The surface this nanobody covers combines strands and helices bearing hydrophobic side chains with loops rich in serine, glycine and charged residues. It belongs to the target, a DUF333 domain-containing protein from Myxococcota.

Target sequence: MIRWNTLSVAVLIVAGSLLACKKSPKGGEARPAVGSCDMRSGAASGGSSICIDFHKEPNAKVREICSPSSGYILSTTPCNRAGSLGGCASENLTNWYYPSTRHSKPDDVEKECGSGKDLVRP

Starting nanobody: QVQLQESGGGLVQAGGSLRVSCAASGRTSSILELAWFRQAPGKEREFLAAMFANGRTDYGDSVRGRFTISRDYAKNSVDLQLDGLRPEDTAVYYCAAQGFDDDFDDLGALIYWGQGTQVTVSS

Modelled complex:
Amino acid sequence: MIRWNTLSVAVLIVAGSLLACKKSPKGGEARPAVGSCDMRSGAASGGSSICIDFHKEPNAKVREICSPSSGYILSTTPCNRAGSLGGCASENLTNWYYPSTRHSKPDDVEKECGSGKDLVRP
Amino acid sequence: QVQLQESGGGLVQAGGSLRVSCAASGRTSSILELAWFRQAPGKEREFLAAMFANGRTDYGDSVRGRFTISRDYAKNSVDLQLDGLRPEDTAVYYCAAQGFDDDFDDLGALIYWGQGTQVTVSS
């Protein structure tokens, strides 16, 4: 009498659970800002349309660079996010992108952020 | 951090043309301005041209009308077209980038330099 059967039929249940991919808003929430540099004024054809939020107090060098002589607007208020396609956030900055020849849809902003910055919603 | 790499230098005959390119890598979205400079032996560094993030350009007086700065999005570079070259244009050509840098305890700004590319114009 054979007490051990070496042939075991293991029924592998391949649970192909095709959960519907959730449609969630891309990107996280925008962080509070203590000021901004608006670089949209005086933009040339083919340039990016950008406003930069500051999440920390900028130093004197940042204030020198963000000046009317460069065609930029320094403010103590956040960027106006109306019409923004999205932002790319780091620890101290968020770059807000607006429609331009470089960026026409939110996916273009996601590509801009790459792996180094966090996508944020306007 | 931003890394800058110049290319396209070389030897060219007087009256000729050359295109130098500056490729940026790293945290390139922090760059607000990319500029070209040159330095000949025994001379101070000279500003040539700048490209701002918003697409504005500016030129040094000595090269206005001969040199053209442009952005090449396919190569992810800022290029300087050098036309009507003269022996006195012989120099090392540098690119530099200025931008906001948030790797510090507070928000700051830095200038990054490339290593340079030699342009030699023979008569």
């Amino acid at each position: 009498m054979i007490r051990w059967n070496t042939l075991s039929v293991a029924v592998l249940i391949v649970a192909g659970s095709l959960l519907a991919c959730k449609k969630s808003p891309k990107g996280g929430e925008a962080r509070p800002a203590v000021g901004s540099c608006d670089m949209r004024s005086g933009a040339a054809s083919g340039g990016s349309s950008i406003c930069i939020d500051f999440h920390k107090e900028p130093n004197a060098k940042v204030r020198e660079i963000c000046s009317p002589s460069s065609g930029y607007i320094l403010s103590t208020t956040p960027c106006n996010r109306a019409g923004s396609l999205g932002g790319c956030a780091s620890e101290n900055l968020t770059n807000w992108y607006y429609p331009s020849t470089r960026h026409s849809k939110p996916d273009d902003v996601e590509k801009e952020c790459g792996s180094g910055k966090d996508l944020v919603r306007p | 951090q931003v890394q800058l790499q110049e290319s396209g230098g070389g030897l060219v005959q007087a009256g000729g043309s050359l295109r130098v390119s500056c490729a940026a890598s790293g945290r390139t979205s922090s760059i607000l301005e990319l500029a070209w400079f040159r330095q000949a032996p025994g001379k101070e560094r000279e500003f040539l041209a700048a490209m701002f993030a918003n697409g504005r350009t500016d030129y040094g007086d000595s090269v206005r009308g001969r040199f053209t700065i442009s952005r090449d999005y396919a190569k992810n570079s800022v290029d300087l077209q050098l036309d009507g070259l003269r022996p006195e244009d012989t120099a090392v050509y540098y690119c530099a980038a200025q931008g906001f840098d948030d790797d510090f305890d507070d928000l700051g700004a830095l200038i990054y330099w490339g290593q340079g590319t030699q342009v030699t114009v023979s008569s």

Nothing here is measured in a laboratory; all structures and effects on binding are computed. Numbering runs sequentially along each chain, with no antibody scheme. Residues belong to the nanobody unless marked as the target's, and each design is built on and compared with the best so far, the baseline.

What do L32E and A109Q do together? L32 in CDR1 rests against target M39 and makes a backbone hydrogen bond to target Y72, while A109 in CDR3 touches target K61.

Prediction: Predicted affinity decreases sharply, and no reliable pose emerges. A charge beside methionine may be costly, though either mutation could be responsible. Neither is kept.

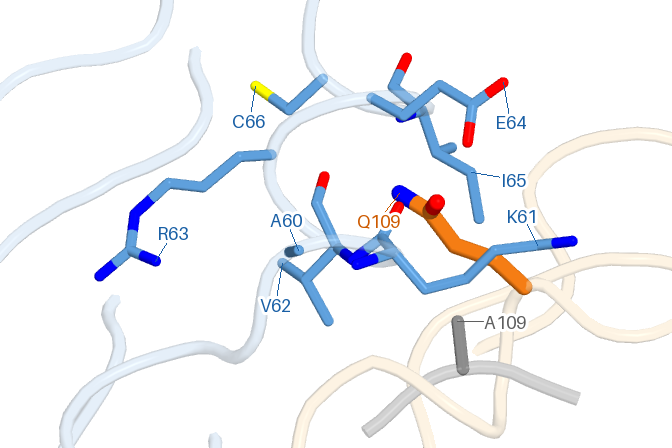
A109Q is overlaid on the earlier pose near target K61, V62 and I65, with the old side chain gray, the new orange and target residues blue. The close-ups each come from a single predicted structure, whose polar contacts are dashed; the text follows the consensus of the predictions, so the two can differ.

How does CDR3 respond to D102N and L107H? D102 hydrogen-bonds to target S90 and touches target L93. L107 nestles among target F54, P58, V62 and L93.

Prediction: This is a far poorer predicted binder, with uncertain placement, so the baseline stands. Polar histidine plausibly suits that hydrophobic patch less than leucine, and losing the aspartate's charge may also matter.

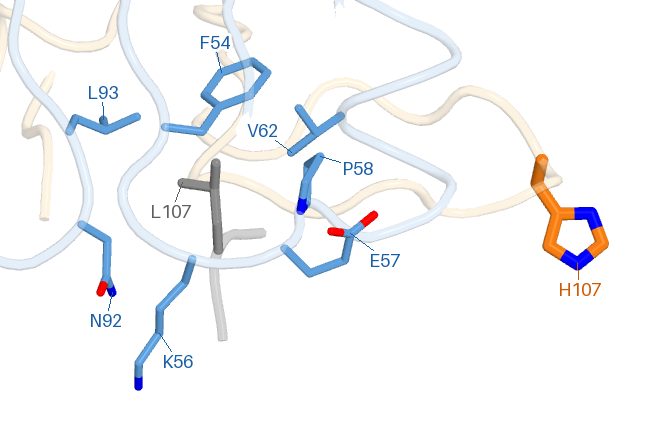
L107H is laid onto the earlier pose among target F54, P58, V62 and L93.

What about R27P with D102V? R27 in CDR1 only grazes target K117, while D102 lies against target S90 and L93.

Prediction: The pair is predicted to be strongly deleterious and is dropped. There is no dependable structure to inspect, but valine's side chain cannot hydrogen-bond, and proline may distort CDR1.

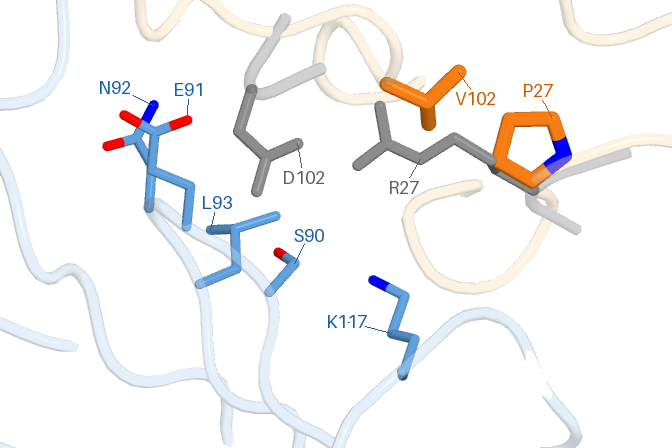
D102V and R27P are overlaid on the earlier pose near target S90, L93 and K117.

What happens with R56V and D102E? R56 in CDR2 touches target S70 and hydrogen-bonds to its backbone; D102 has its bond to target S90.

Prediction: Predicted affinity decreases greatly, leaving no convincing pose and the same baseline. Glutamate preserves the charge, so length may matter at 102, although removing the arginine could also explain the result.

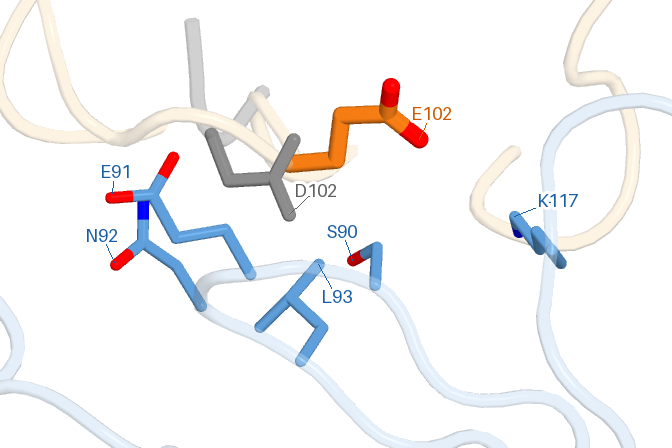
D102E is shown with target S90, N92, L93 and K117.

How do Q98F and L107W fare in CDR3? Q98 leans on target I65, and L107 occupies the patch around target F54.

Prediction: The design is a poorer predicted binder and is set aside. Its placement is unresolved, so crowding by the larger aromatic rings is only a guess.

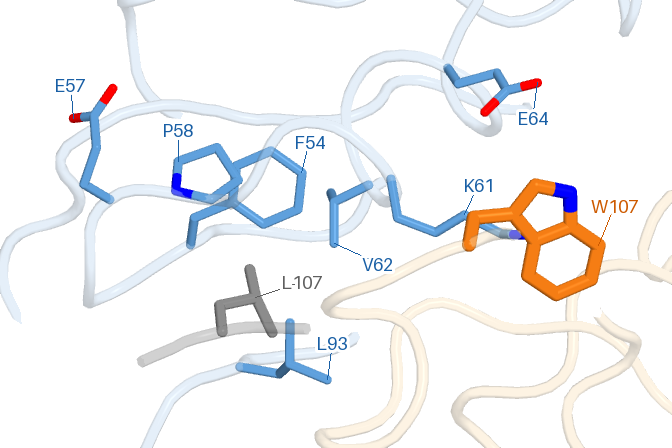
L107W is laid onto the earlier pose beside target F54, P58 and V62.

What follows from S30N in CDR1 and D58K in CDR2? Neither original residue touches the target consistently.

Prediction: Predicted affinity increases, and both mutations enter the baseline. N30 and neighboring S29 now hydrogen-bond to target K117, and L32 settles against target I65 and Y72, although R56 loses its packing on target S70. K58 merely brushes target S69. Asparagine's longer reach may help seat CDR1, but its effect is not isolated.

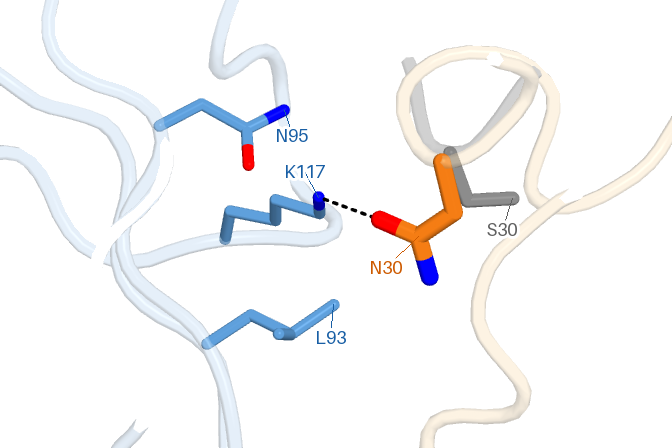
S30N is shown with target L93, N95 and K117.

What is the combined effect of N30D, L32M, N54H and G108I? N30 bonds to target K117, and L32 contacts target M39, I65 and Y72. N54 in CDR2 touches target A43 and bonds to the backbone of target M39 and A44. G108 in CDR3 skims target N59 and V62.

Prediction: The set is predicted to be deleterious and is discarded. Yet D30 forms a salt bridge with target K117, M32 keeps leucine's partners, and H54 reaches target S70 and Y72. I108 remains peripheral. Some contacts vanish elsewhere, including F100 with target C37, but the contacts do not clearly explain the decline.

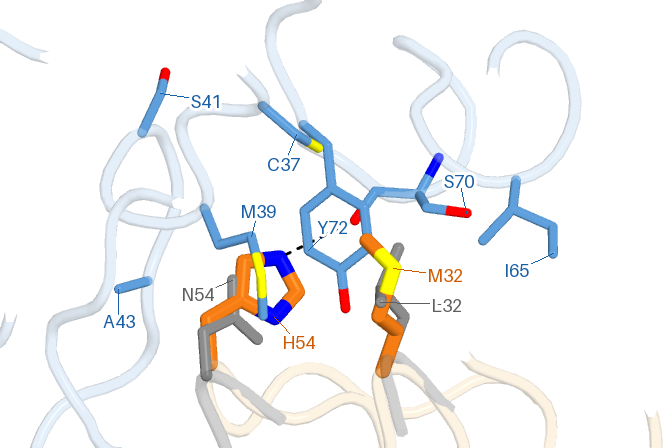
N54H and L32M appear with target M39, A43, I65, S70 and Y72.

What do G55N, R56K, D103E and D106N bring? In CDR2, G55 grazes target A44 and G47, and R56 rests on target G42. Both CDR3 aspartates lightly touch target N92.

Prediction: A large decrease in predicted affinity leaves the baseline in place, and no trustworthy pose is found. These modest contacts explain little; altered loop shape is one possibility, since glycine permits turns that most residues resist.

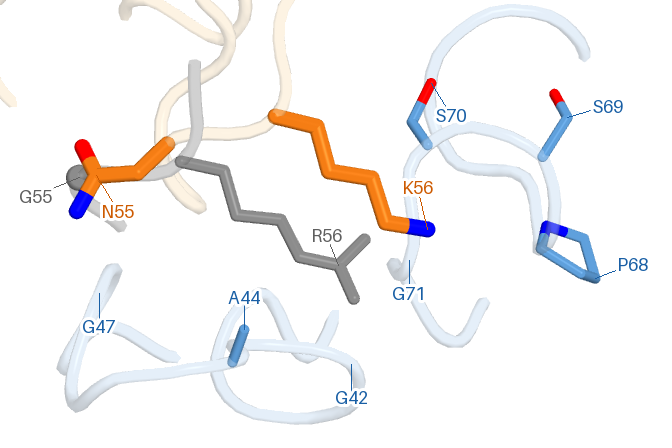
R56K and G55N appear near target G42, A44, G47 and S70.

How do G99A and F100L affect the interface? G99 scarcely meets target I65, whereas F100 reaches from CDR3 into a pocket of target C37, I52, F54, V62, I65 and L93.

Prediction: The pair is predicted to be neutral and is not adopted. A99 has no stable contact, while L100 retains target I52, V62 and L93. A smaller hydrophobic side chain apparently suffices here.

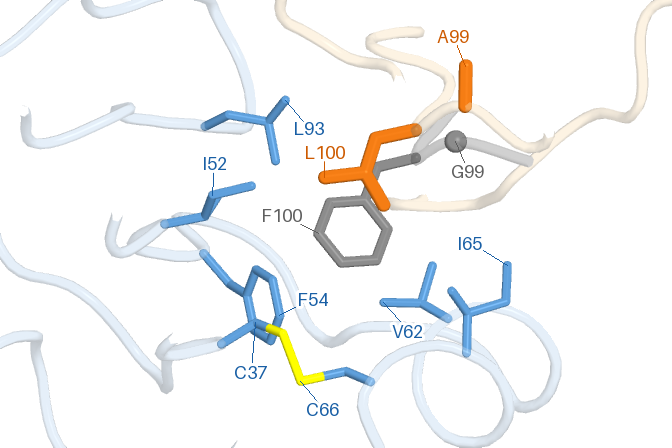
F100L and G99A are shown with target I52, F54, V62, I65 and L93.

What if F100Y accompanies D102H? F100 fills that same pocket, and D102 hydrogen-bonds to target S90 and the backbone of target N92.

Prediction: The result is a much poorer predicted binder that cannot be placed reliably, and it is dropped. Tyrosine may bury a hydroxyl without a partner, while histidine may disrupt the aspartate's bonds.

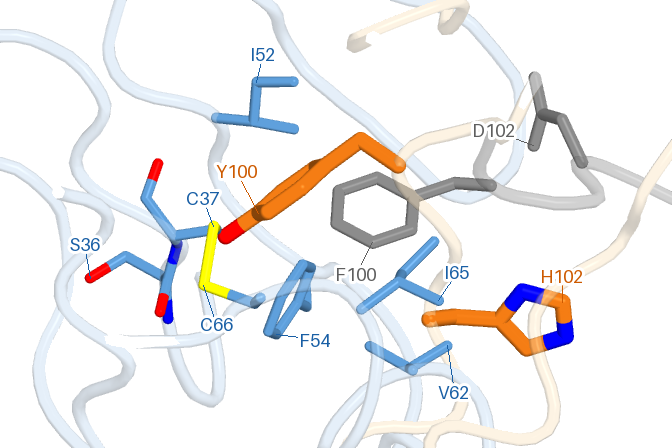
F100Y and D102H are overlaid on the earlier pose, with target C37, I52, F54 and I65 drawn.

What comes of F104G and D105P in CDR3? F104 barely reaches target K56 and N92, and the backbone of D105 bonds to target K56.

Prediction: Together they are predicted to be beneficial and join the baseline. The G104 backbone bonds to target K56 and N92, and P105 preserves the existing bond. D101 and D102 gain backbone bonds to target N92 and S90, respectively, though L32 loses packing on target I65 and Y72. Flexible glycine beside rigid proline may favor a turn that presents the backbone to the target.

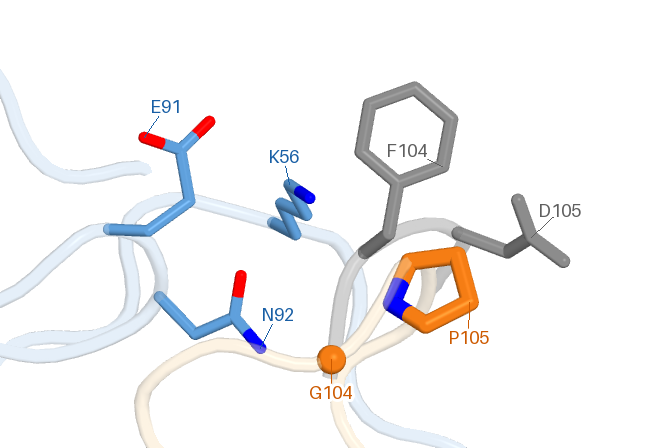
F104G and D105P appear with target K56, E91 and N92.

How does the same loop take D101P and G108E? The D101 backbone bonds to target N92, and G108 sits just within reach of target N59 and V62.

Prediction: Predicted affinity decreases, so the baseline holds. P101 keeps the bond, and E108 stays marginal. D103 gains contacts, but F100 loses target C37, D102 loses target L93, and G104 loses its bond to target N92. Proline here may shift the loop unfavorably.

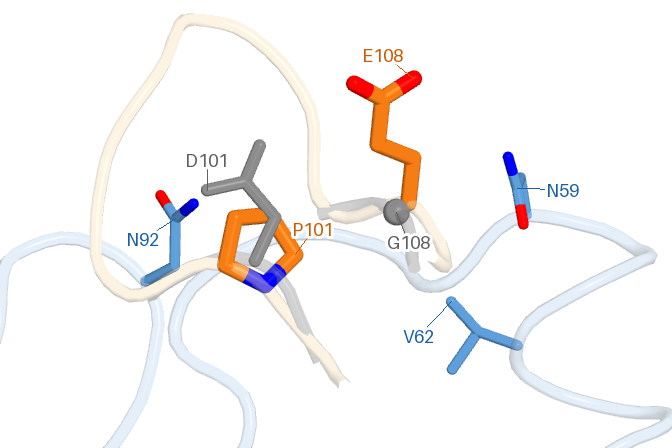
D101P and G108E are shown near target N59, V62 and N92.

What results from N54S, F100L, G108E and A109V? N54 contacts target M39, A43 and A44, and F100 occupies the hydrophobic pocket. G108 skims target N59 and V62, while A109 touches target K61.

Prediction: This is a better predicted binder and becomes the baseline. S54 bonds to the backbone of target S70 and lies against target G71 and Y72. V109 spreads across target K61, V62 and I65, L100 holds target I52, V62 and L93, and E108 hardly engages. S29 gains target Y97 and N30 gains target L93, while the bond from N30 to target K117 disappears. Serine's fit and valine's added hydrophobic surface are plausible contributors, but neither is tested alone.

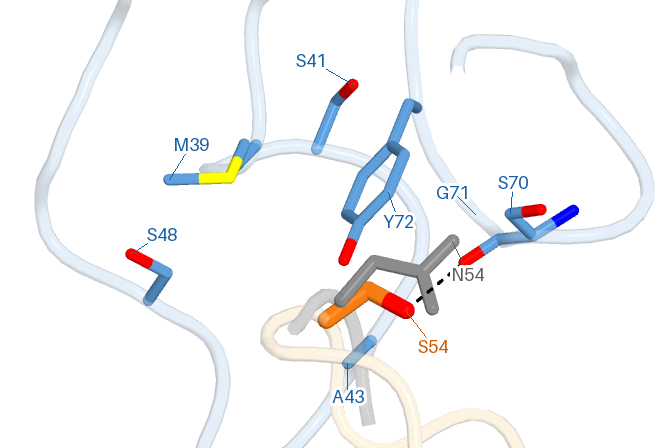
N54S is shown with the old binder laid onto the new pose, near target M39, S70, G71 and Y72.

How does CDR1 respond to R27Y and L32M? R27 now lies against target K117, and L32 touches target I65 while its backbone bonds to target Y72.

Prediction: Predicted affinity is essentially unchanged, and neither mutation is kept. Y27 adds hydrogen bonds to target N95 and Y97, and M32 adds packing on target C37, M39, C66 and Y72. The costs of shedding water and immobilizing methionine may offset these gains.

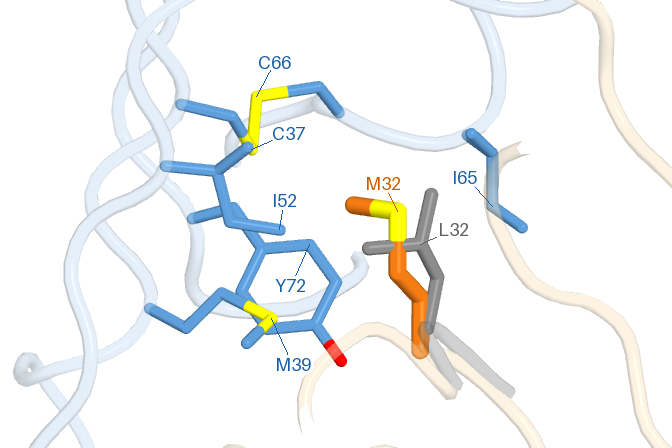
L32M appears among target C37, M39, I65, C66 and Y72.

What happens with N30R and S54G? N30 touches target L93 and bonds to target N95; S54 engages target S70, G71 and Y72.

Prediction: The pair is predicted to be highly deleterious and is rejected. R30 finds no steady partner, and G54 makes a backbone bond to target A44 instead. S29 loses target Y97, and A53 loses its backbone bond to target S48. Both original side chains may help position their loops.

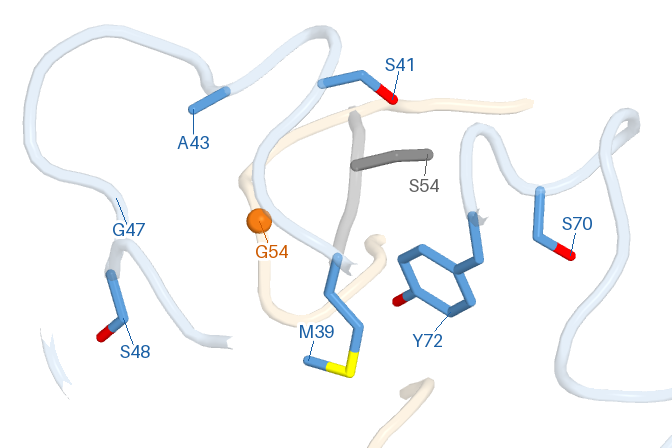
S54G is shown with target A43, S48, S70 and Y72.

The best design carries S30N, N54S, D58K, F100L, F104G, D105P, G108E and A109V. It is a far better predicted binder than the starting nanobody, with a confidently modelled interface.

Final sequence: QVQLQESGGGLVQAGGSLRVSCAASGRTSNILELAWFRQAPGKEREFLAAMFASGRTKYGDSVRGRFTISRDYAKNSVDLQLDGLRPEDTAVYYCAAQGLDDDGPDLEVLIYWGQGTQVTVSS

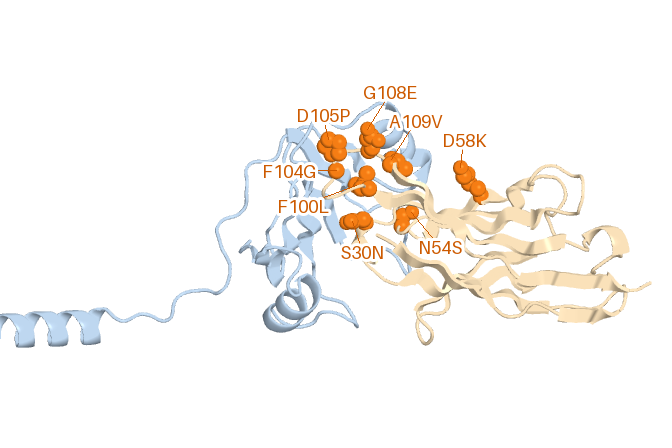
The final complex shows the target in pale blue and the binder in pale orange, with mutated side chains as orange spheres.

Against this target, the predictions favor hydrophobic CDR3 side chains: leucine or phenylalanine at 100 against target I52, V62 and L93, leucine at 107 against target F54 and P58, and valine at 109 along the helix bearing target I65. Nearby, they favor aspartate at 102, which ends up forming a salt bridge with target K117, and glycine and proline at 104 and 105, whose backbones meet target N92 and K56. In the other loops, they favor small neutral polar residues at 30 and 54, and leucine or methionine at 32.

The predictions disfavor designs that replace D102, put charge at 30 or 32, or introduce glycine at 54, tyrosine at 100, proline at 101, or histidine or tryptophan at 107. Because every design changes several positions at once, each of these preferences remains an inference.